# A nanobody against Rhizopus oryzae beta-glucosidase

The starting design is a 116-residue nanobody set against strands and neighbouring loops of beta-glucosidase from Rhizopus oryzae, whose sequence here may cover just one domain. Every structure and outcome below is a model's prediction, unverified by measurement.

Target sequence: MGYKWFDHKNITPQYEFGYGLSYTSFKYDNLKVNAKRDGKSSKVTATVSVKNSGSVDGAEIVQAYLTFPDNAGEPPKLLRGFEKVFIKKGKCETVKFTLGSTELSIWDTESASWVVPSGKFILHIGASSRDIKKSASFSL

Starting nanobody: QVQLVESGGGLVRTGGSLRLSCAASGSLSSNVETKWYRQAPGLQREWIATIIDDDSPDYASSVEGRFTGSRENEETVYLYLNNLEPEDTAVYYCEVYDFNTDRTYWGQGTQVTVSS

A model of the two together, with the target as the first chain:
Amino acid sequence: MGYKWFDHKNITPQYEFGYGLSYTSFKYDNLKVNAKRDGKSSKVTATVSVKNSGSVDGAEIVQAYLTFPDNAGEPPKLLRGFEKVFIKKGKCETVKFTLGSTELSIWDTESASWVVPSGKFILHIGASSRDIKKSASFSL
Amino acid sequence: QVQLVESGGGLVRTGGSLRLSCAASGSLSSNVETKWYRQAPGLQREWIATIIDDDSPDYASSVEGRFTGSRENEETVYLYLNNLEPEDTAVYYCEVYDFNTDRTYWGQGTQVTVSS
């Protein structure tokens, strides 16, 4: 009985907690953002490549944050999506985010409504709000 | 502590060019936003350019087509000022926001003076 026996026997329980936290390393690259406003609806699609550059298989919770136009820094980033991906050692996966009007809206106290603001947004992709790996701007 | 230093300003004639530099004295994270501003005497500070990662820079309409920003690395960004006009006379500042530490840094500015 050794560590190999645990690795093979209970791979499913490893998804429950701590999975992707400290077991392997991931590199993010090739963030591409396409943003469109079509009439009253808005849609943003983004793809990012995530490579397991570490020594073991593992999962990464890939998170998407937005900085909204005219943000005076409060809050500077708002979580708007996440995807959990399992990536074998040395392999790369493409992660896709789709943000619709709901994800692109903020509560506007002046008009008492949800509004998709016009202007420049910043999409941040990372492992946490304090571990952003790639950022790209887009306009709506 | 990170300190920002702008440099490359000076006196130049109308139609001339300068290259401004914004350089950090310490380590920044791998993901930062650099903005350039300028302020002429008695006027409000004007945003002129934003540079994020490898994205194409964004520019104010007043300088688009004449100014070009580029990032050398996380700690150093350039702003190329071309076809300068007297209206471009100002102190130029850089601001760096580090997305991972939520820290904002400012430089002390560099003077650009464009003579007729």

In CDR3, with numbering sequential along each chain, F99 rests on the target's I122, H124 and S135, and its backbone hydrogen-bonds to K77. N100 lies along target R130, D131 and I132, bonding to the backbone of the latter two, while D102 forms a salt bridge with K77. From CDR2, I52 meets target I122 and S135, and D58 pairs with K120. From CDR1, N31 touches target I132 and hydrogen-bonds to S135.

## Round 1: I52F+F99M

I52F+F99M renders the binder far less potent in the prediction. Both original side chains sit against target I122 and S135, and the variant cannot be placed reliably. Enlarging one while removing the other's ring may spoil their shared fit, though the blame cannot be divided.

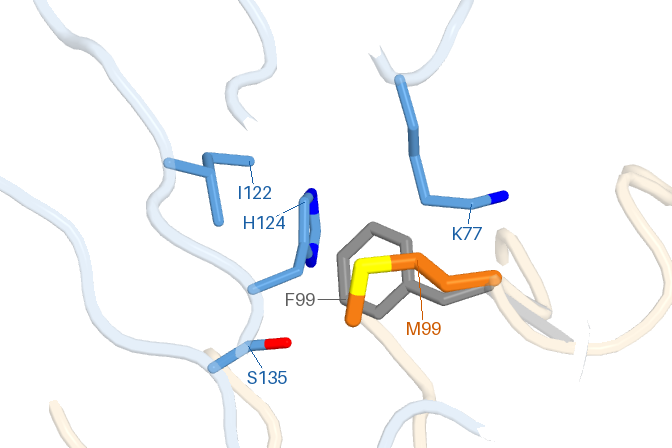
F99M, laid onto the earlier pose, by target K77, I122, H124 and S135, with the old side chain gray, the new orange and target residues blue. Here and below, any dashes link polar atoms that lie close in one sampled model; a bond that most other predictions lack is treated as absent in the text.

## Round 2: D102N

A change is made to the binder, D102N, and predicted binding stays about the same. The salt bridge to target K77 becomes a hydrogen bond, suggesting that a neutral polar partner can serve this lysine. The working design keeps D102.

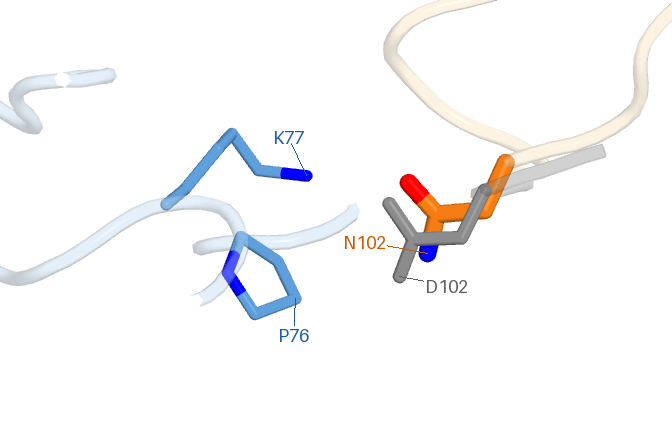
D102N beside target P76 and K77.

## Round 3: F99W

F99W yields a binder expected to grip about as firmly as the working design. The larger ring retains target I122 and H124 and the backbone bond to K77, gives up S135, and leans against T67, P76 and K77. There seems to be room for it but no net benefit, so F99 stays.

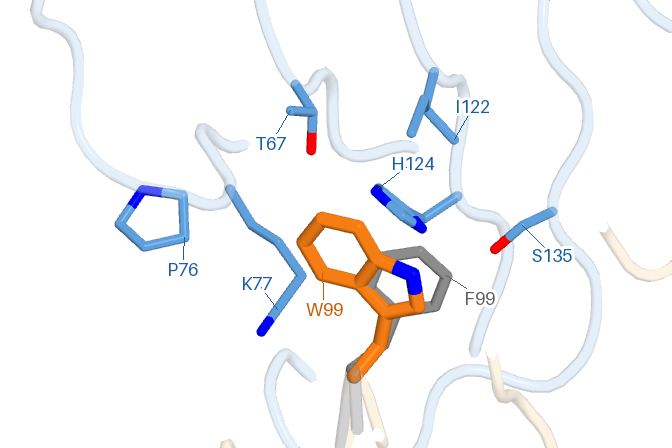
F99W among target T67, P76, K77, I122, H124 and S135.

## Round 4: D55E+D102E

After D55E+D102E, the binder is predicted to bind more tightly. Each acid grows by a methylene. E55 just grazes target A136, where D55 had no lasting contact, and E102 preserves the salt bridge to K77. Longer reach may suit this lysine-rich surface, but neither replacement can be credited alone. Both enter the working design.

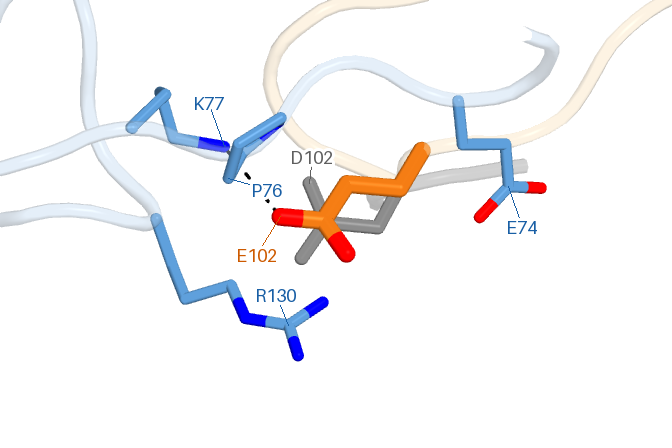
D102E near target E74, P76, K77 and R130.

## Round 5: N100S

Were the binder to take on N100S, the predicted result would be a large loss of binding. The asparagine's amide can bond to the backbone of target D131 and I132, and serine is probably too short to substitute. No dependable pose emerges, and N100 stays.

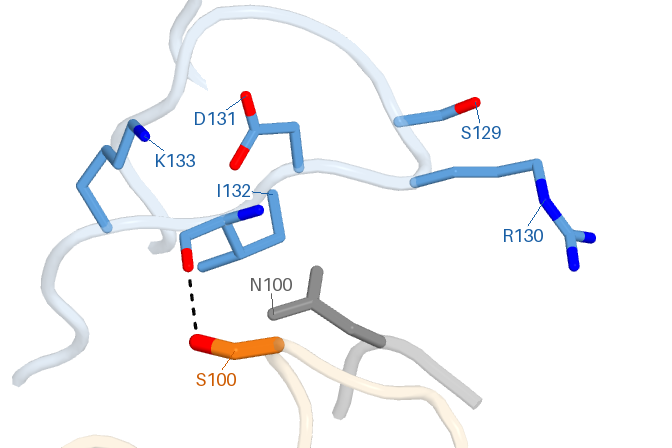
N100S beside target S129 through K133.

## Round 6: I52V

What I52V does, basically, is sharply reduce predicted binding. Only a methyl group is removed from the side chain covering target I122 and S135, yet the model no longer settles on a pose. I would infer a close fit that needs isoleucine's full length.

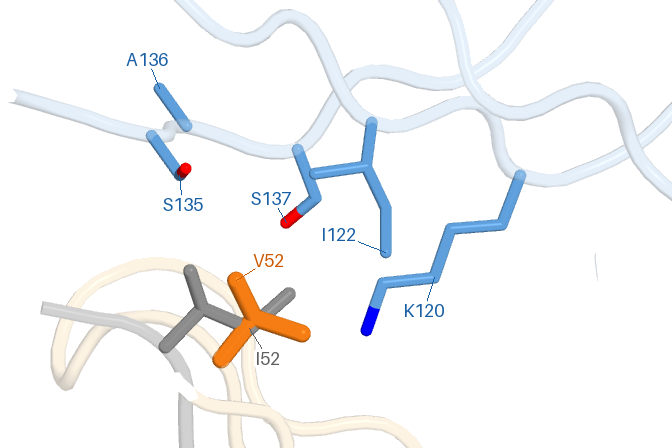
I52V with target K120, I122, S135, A136 and S137.

## Round 7: N31L

N31L renders the binder less potent, as modelled. Leucine cannot make the asparagine's hydrogen bond to target S135, and it loses I132 too. The pose shifts: binder I52 and F99 leave S135 and pick up K120 and T67 respectively, while binder S56 makes a backbone bond to K120. A polar group at 31 seems to help hold the original register, and N31 is retained.

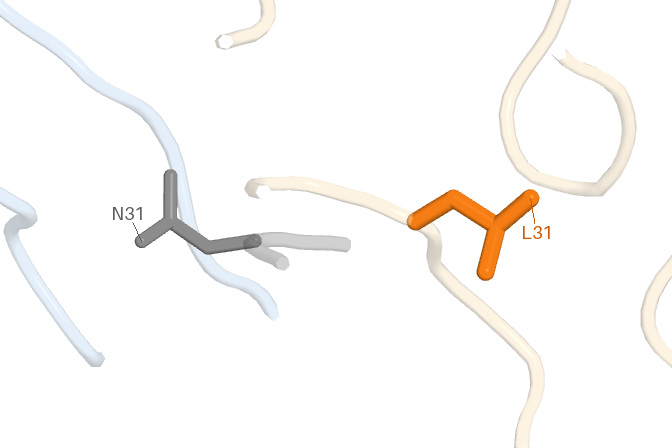
N31L, with the old binder laid onto the new pose and no target residue close enough to draw.

## Round 8: N100I

The next replacement is N100I, and the computed outcome is a steep decline. Isoleucine is close to asparagine in size but offers no polar group to the backbone of target D131 and I132, and the binder's position becomes uncertain. Taken with serine, this suggests the site needs both reach and hydrogen bonding.

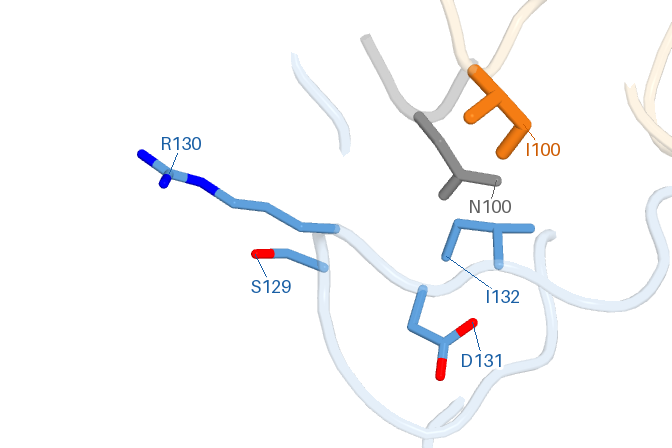
N100I beside target S129, R130, D131 and I132.

## Round 9: F99Q

F99Q yields a binder predicted to grip far less firmly than the working design. A flexible amide replaces the ring lying over target I122, H124 and S135, and no convincing complex forms. Since tryptophan is tolerated, a broad aromatic face is probably what this patch needs.

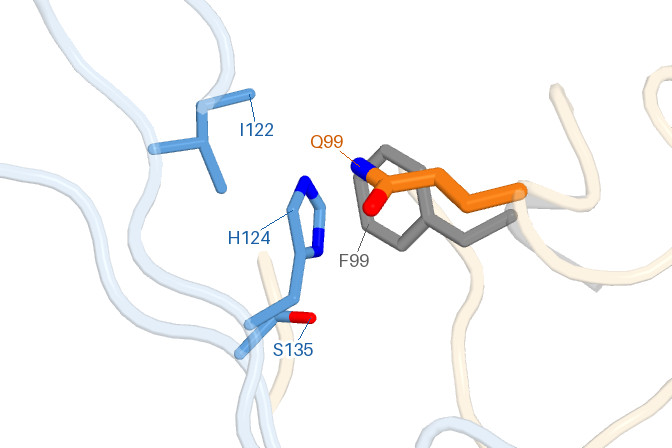
F99Q, laid onto the earlier pose, by target I122, H124 and S135.

## Round 10: R103S

After R103S, the binder is expected to bind much as before. Neither side chain holds a contact with the target, although the neighbouring binder residue E102 now touches target P76. The position appears to contribute little, and R103 remains.

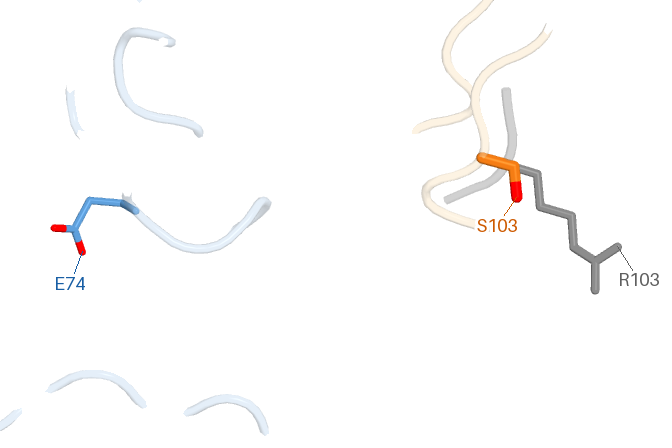
R103S near target E74.

## Round 11: P57R

Were the binder to take on P57R, the result would be an improvement in predicted binding. Neither residue engages the target steadily, but the adjacent binder S56 gains a hydrogen bond to the backbone of target S137. Removing proline's constraint may let CDR2 settle against that strand. R57 joins the working design.

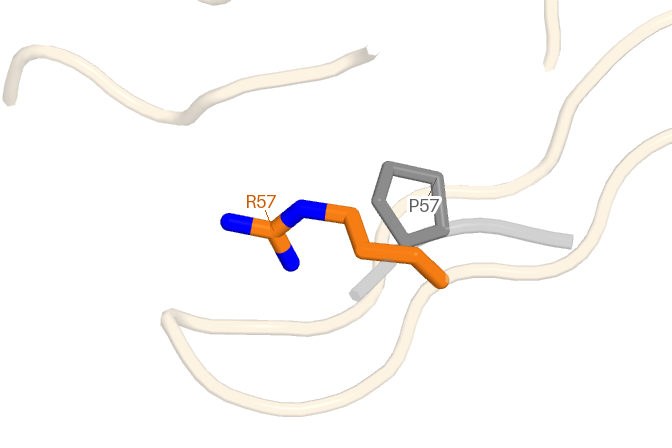
P57R, with no target residue close enough to draw.

## Round 12: N31S

What N31S does is boost predicted binding. Serine keeps the contact with target I132 and the hydrogen bond to S135 that leucine loses. Binder S30 also gains a bond to the I132 backbone, and binder D54 a salt bridge to target K134. The smaller polar side chain plausibly lets both loops approach more closely, and it is carried forward.

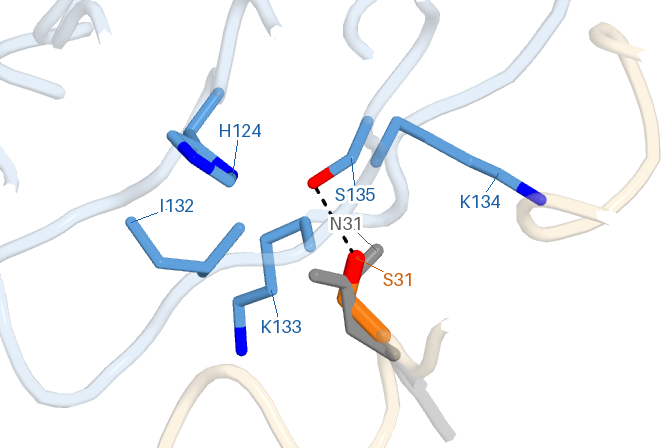
N31S with target H124 and I132 through S135.

## Round 13: S56D

S56D renders the binder less potent in the model. Aspartate keeps serine's contacts with target S137, and binder E102 gains P76. However, binder D53 loses a bond to the target's S135 backbone, and D54 and E55 lose their salt bridges to K134 and K32. Another negative charge in this acidic loop may distort it, so S56 stays.

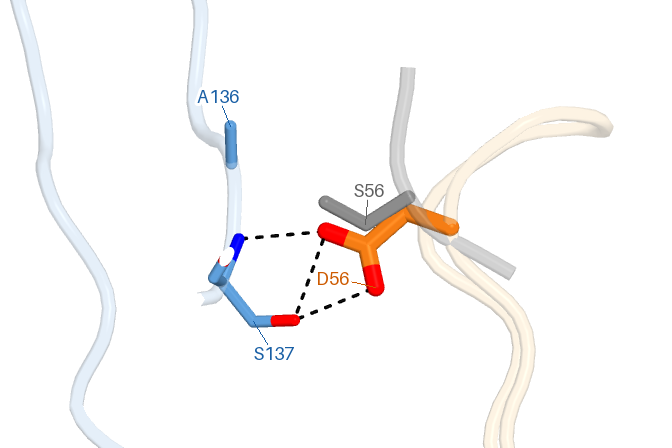
S56D beside target A136 and S137.

## Round 14: E55P+F99R

The binder is changed by E55P+F99R, and predicted binding declines severely, with no trustworthy pose. Proline removes the acid paired with target K32 and constrains CDR2. Arginine replaces the ring over I122 and H124, putting positive charge near target K77. Either could be responsible.

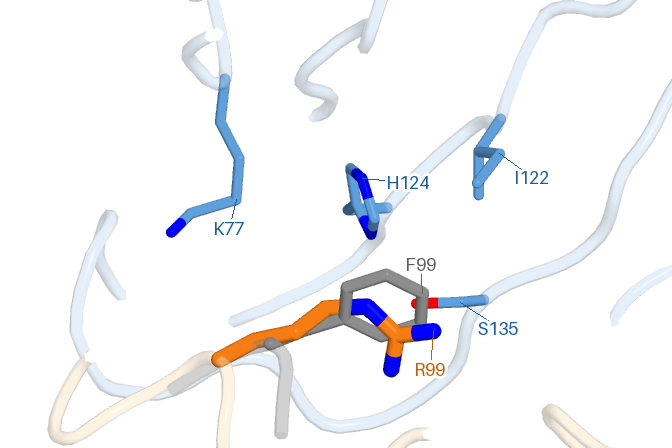
F99R by target K77, I122, H124 and S135.

## Round 15: S30T

S30T yields a binder expected to hold about as firmly as the working design. Both residues carry a hydroxyl and bond to the backbone of target I132, and the extra methyl appears to add nothing. S30 is kept.

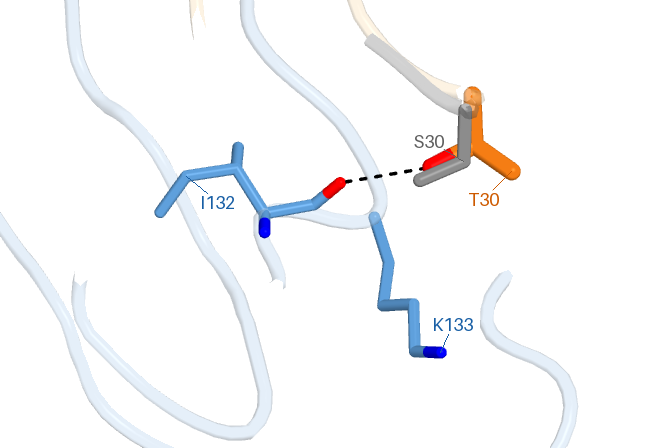
S30T beside target I132 and K133.

## Round 16: E33D

After E33D, the binder is predicted to bind far more loosely. Either acid only brushes target I122, so the local contact does not explain this. Elsewhere, binder K35 gains a salt bridge to target D70, but the D54 and E55 bridges break and F99 leaves S135. E33 may support the binding geometry indirectly, and it stays.

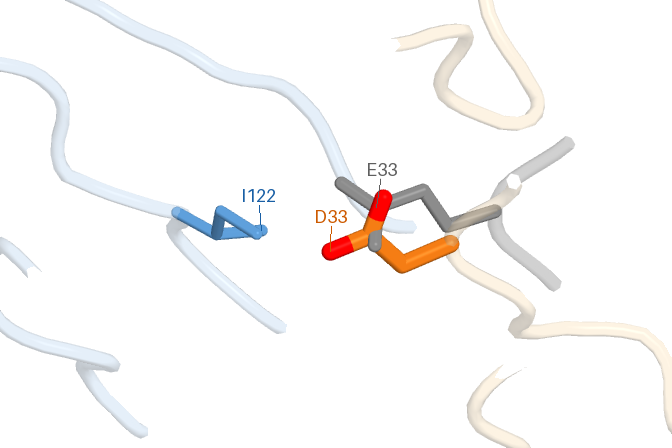
E33D near target I122.

## Round 17: Y97F+E102T

Were the binder to take on Y97F+E102T, a loss of binding would be expected. Neither ring at 97 makes a sustained target contact. T102 loses the link to target K77, and the bridge from binder E55 to K32 goes too. Threonine failing to reach the lysine is a plausible cause, though Y97F may contribute. Neither is adopted.

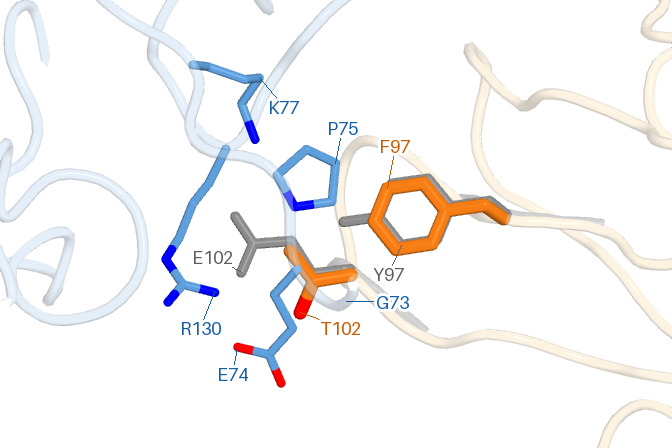
Y97F+E102T with target G73, E74, P75, K77 and R130.

## What this target wants from a binder

The best design carries N31S+D55E+P57R+D102E. Its predicted binding is far better than the start's, with moderate confidence in the modelled interface.

Final nanobody: QVQLVESGGGLVRTGGSLRLSCAASGSLSSSVETKWYRQAPGLQREWIATIIDDESRDYASSVEGRFTGSRENEETVYLYLNNLEPEDTAVYYCEVYDFNTERTYWGQGTQVTVSS

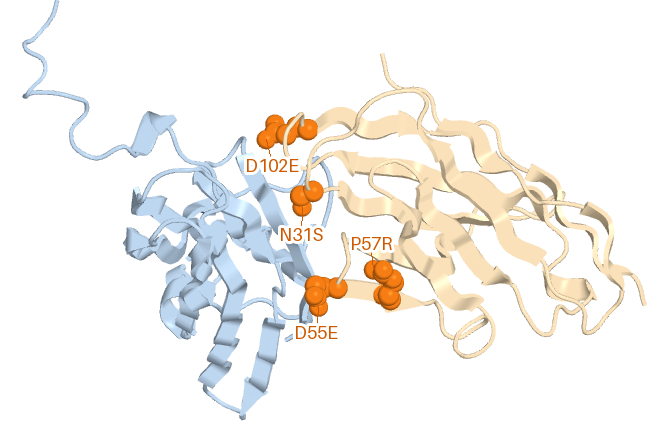
The whole final complex, target pale blue and binder pale orange, with side chains that differ from the start as orange spheres.

The predictions favor a nonpolar core over target I122, H124 and S135, made of isoleucine at binder position 52 and an aromatic ring, phenylalanine or tryptophan, at 99. Beside it they favor polar groups along the target's exposed backbone: asparagine at 100 for D131 and I132, serine or threonine at 30 for I132, D53 for S135, and serine at 56 for S137. Position 31 does best with serine, small and able to bond to S135.

Around this core, binder D54, E55, D58 and E102 pair with target K134, K32, K120 and K77 respectively, although a neutral amide also serves at 102. Arginine is preferred to proline at 57, apparently through its effect on the loop.

The predictions argue against shortening I52 or E33, trading the ring at 99 for a flexible polar chain, putting serine or isoleucine at 100, making 31 hydrophobic, or adding another acid at 56.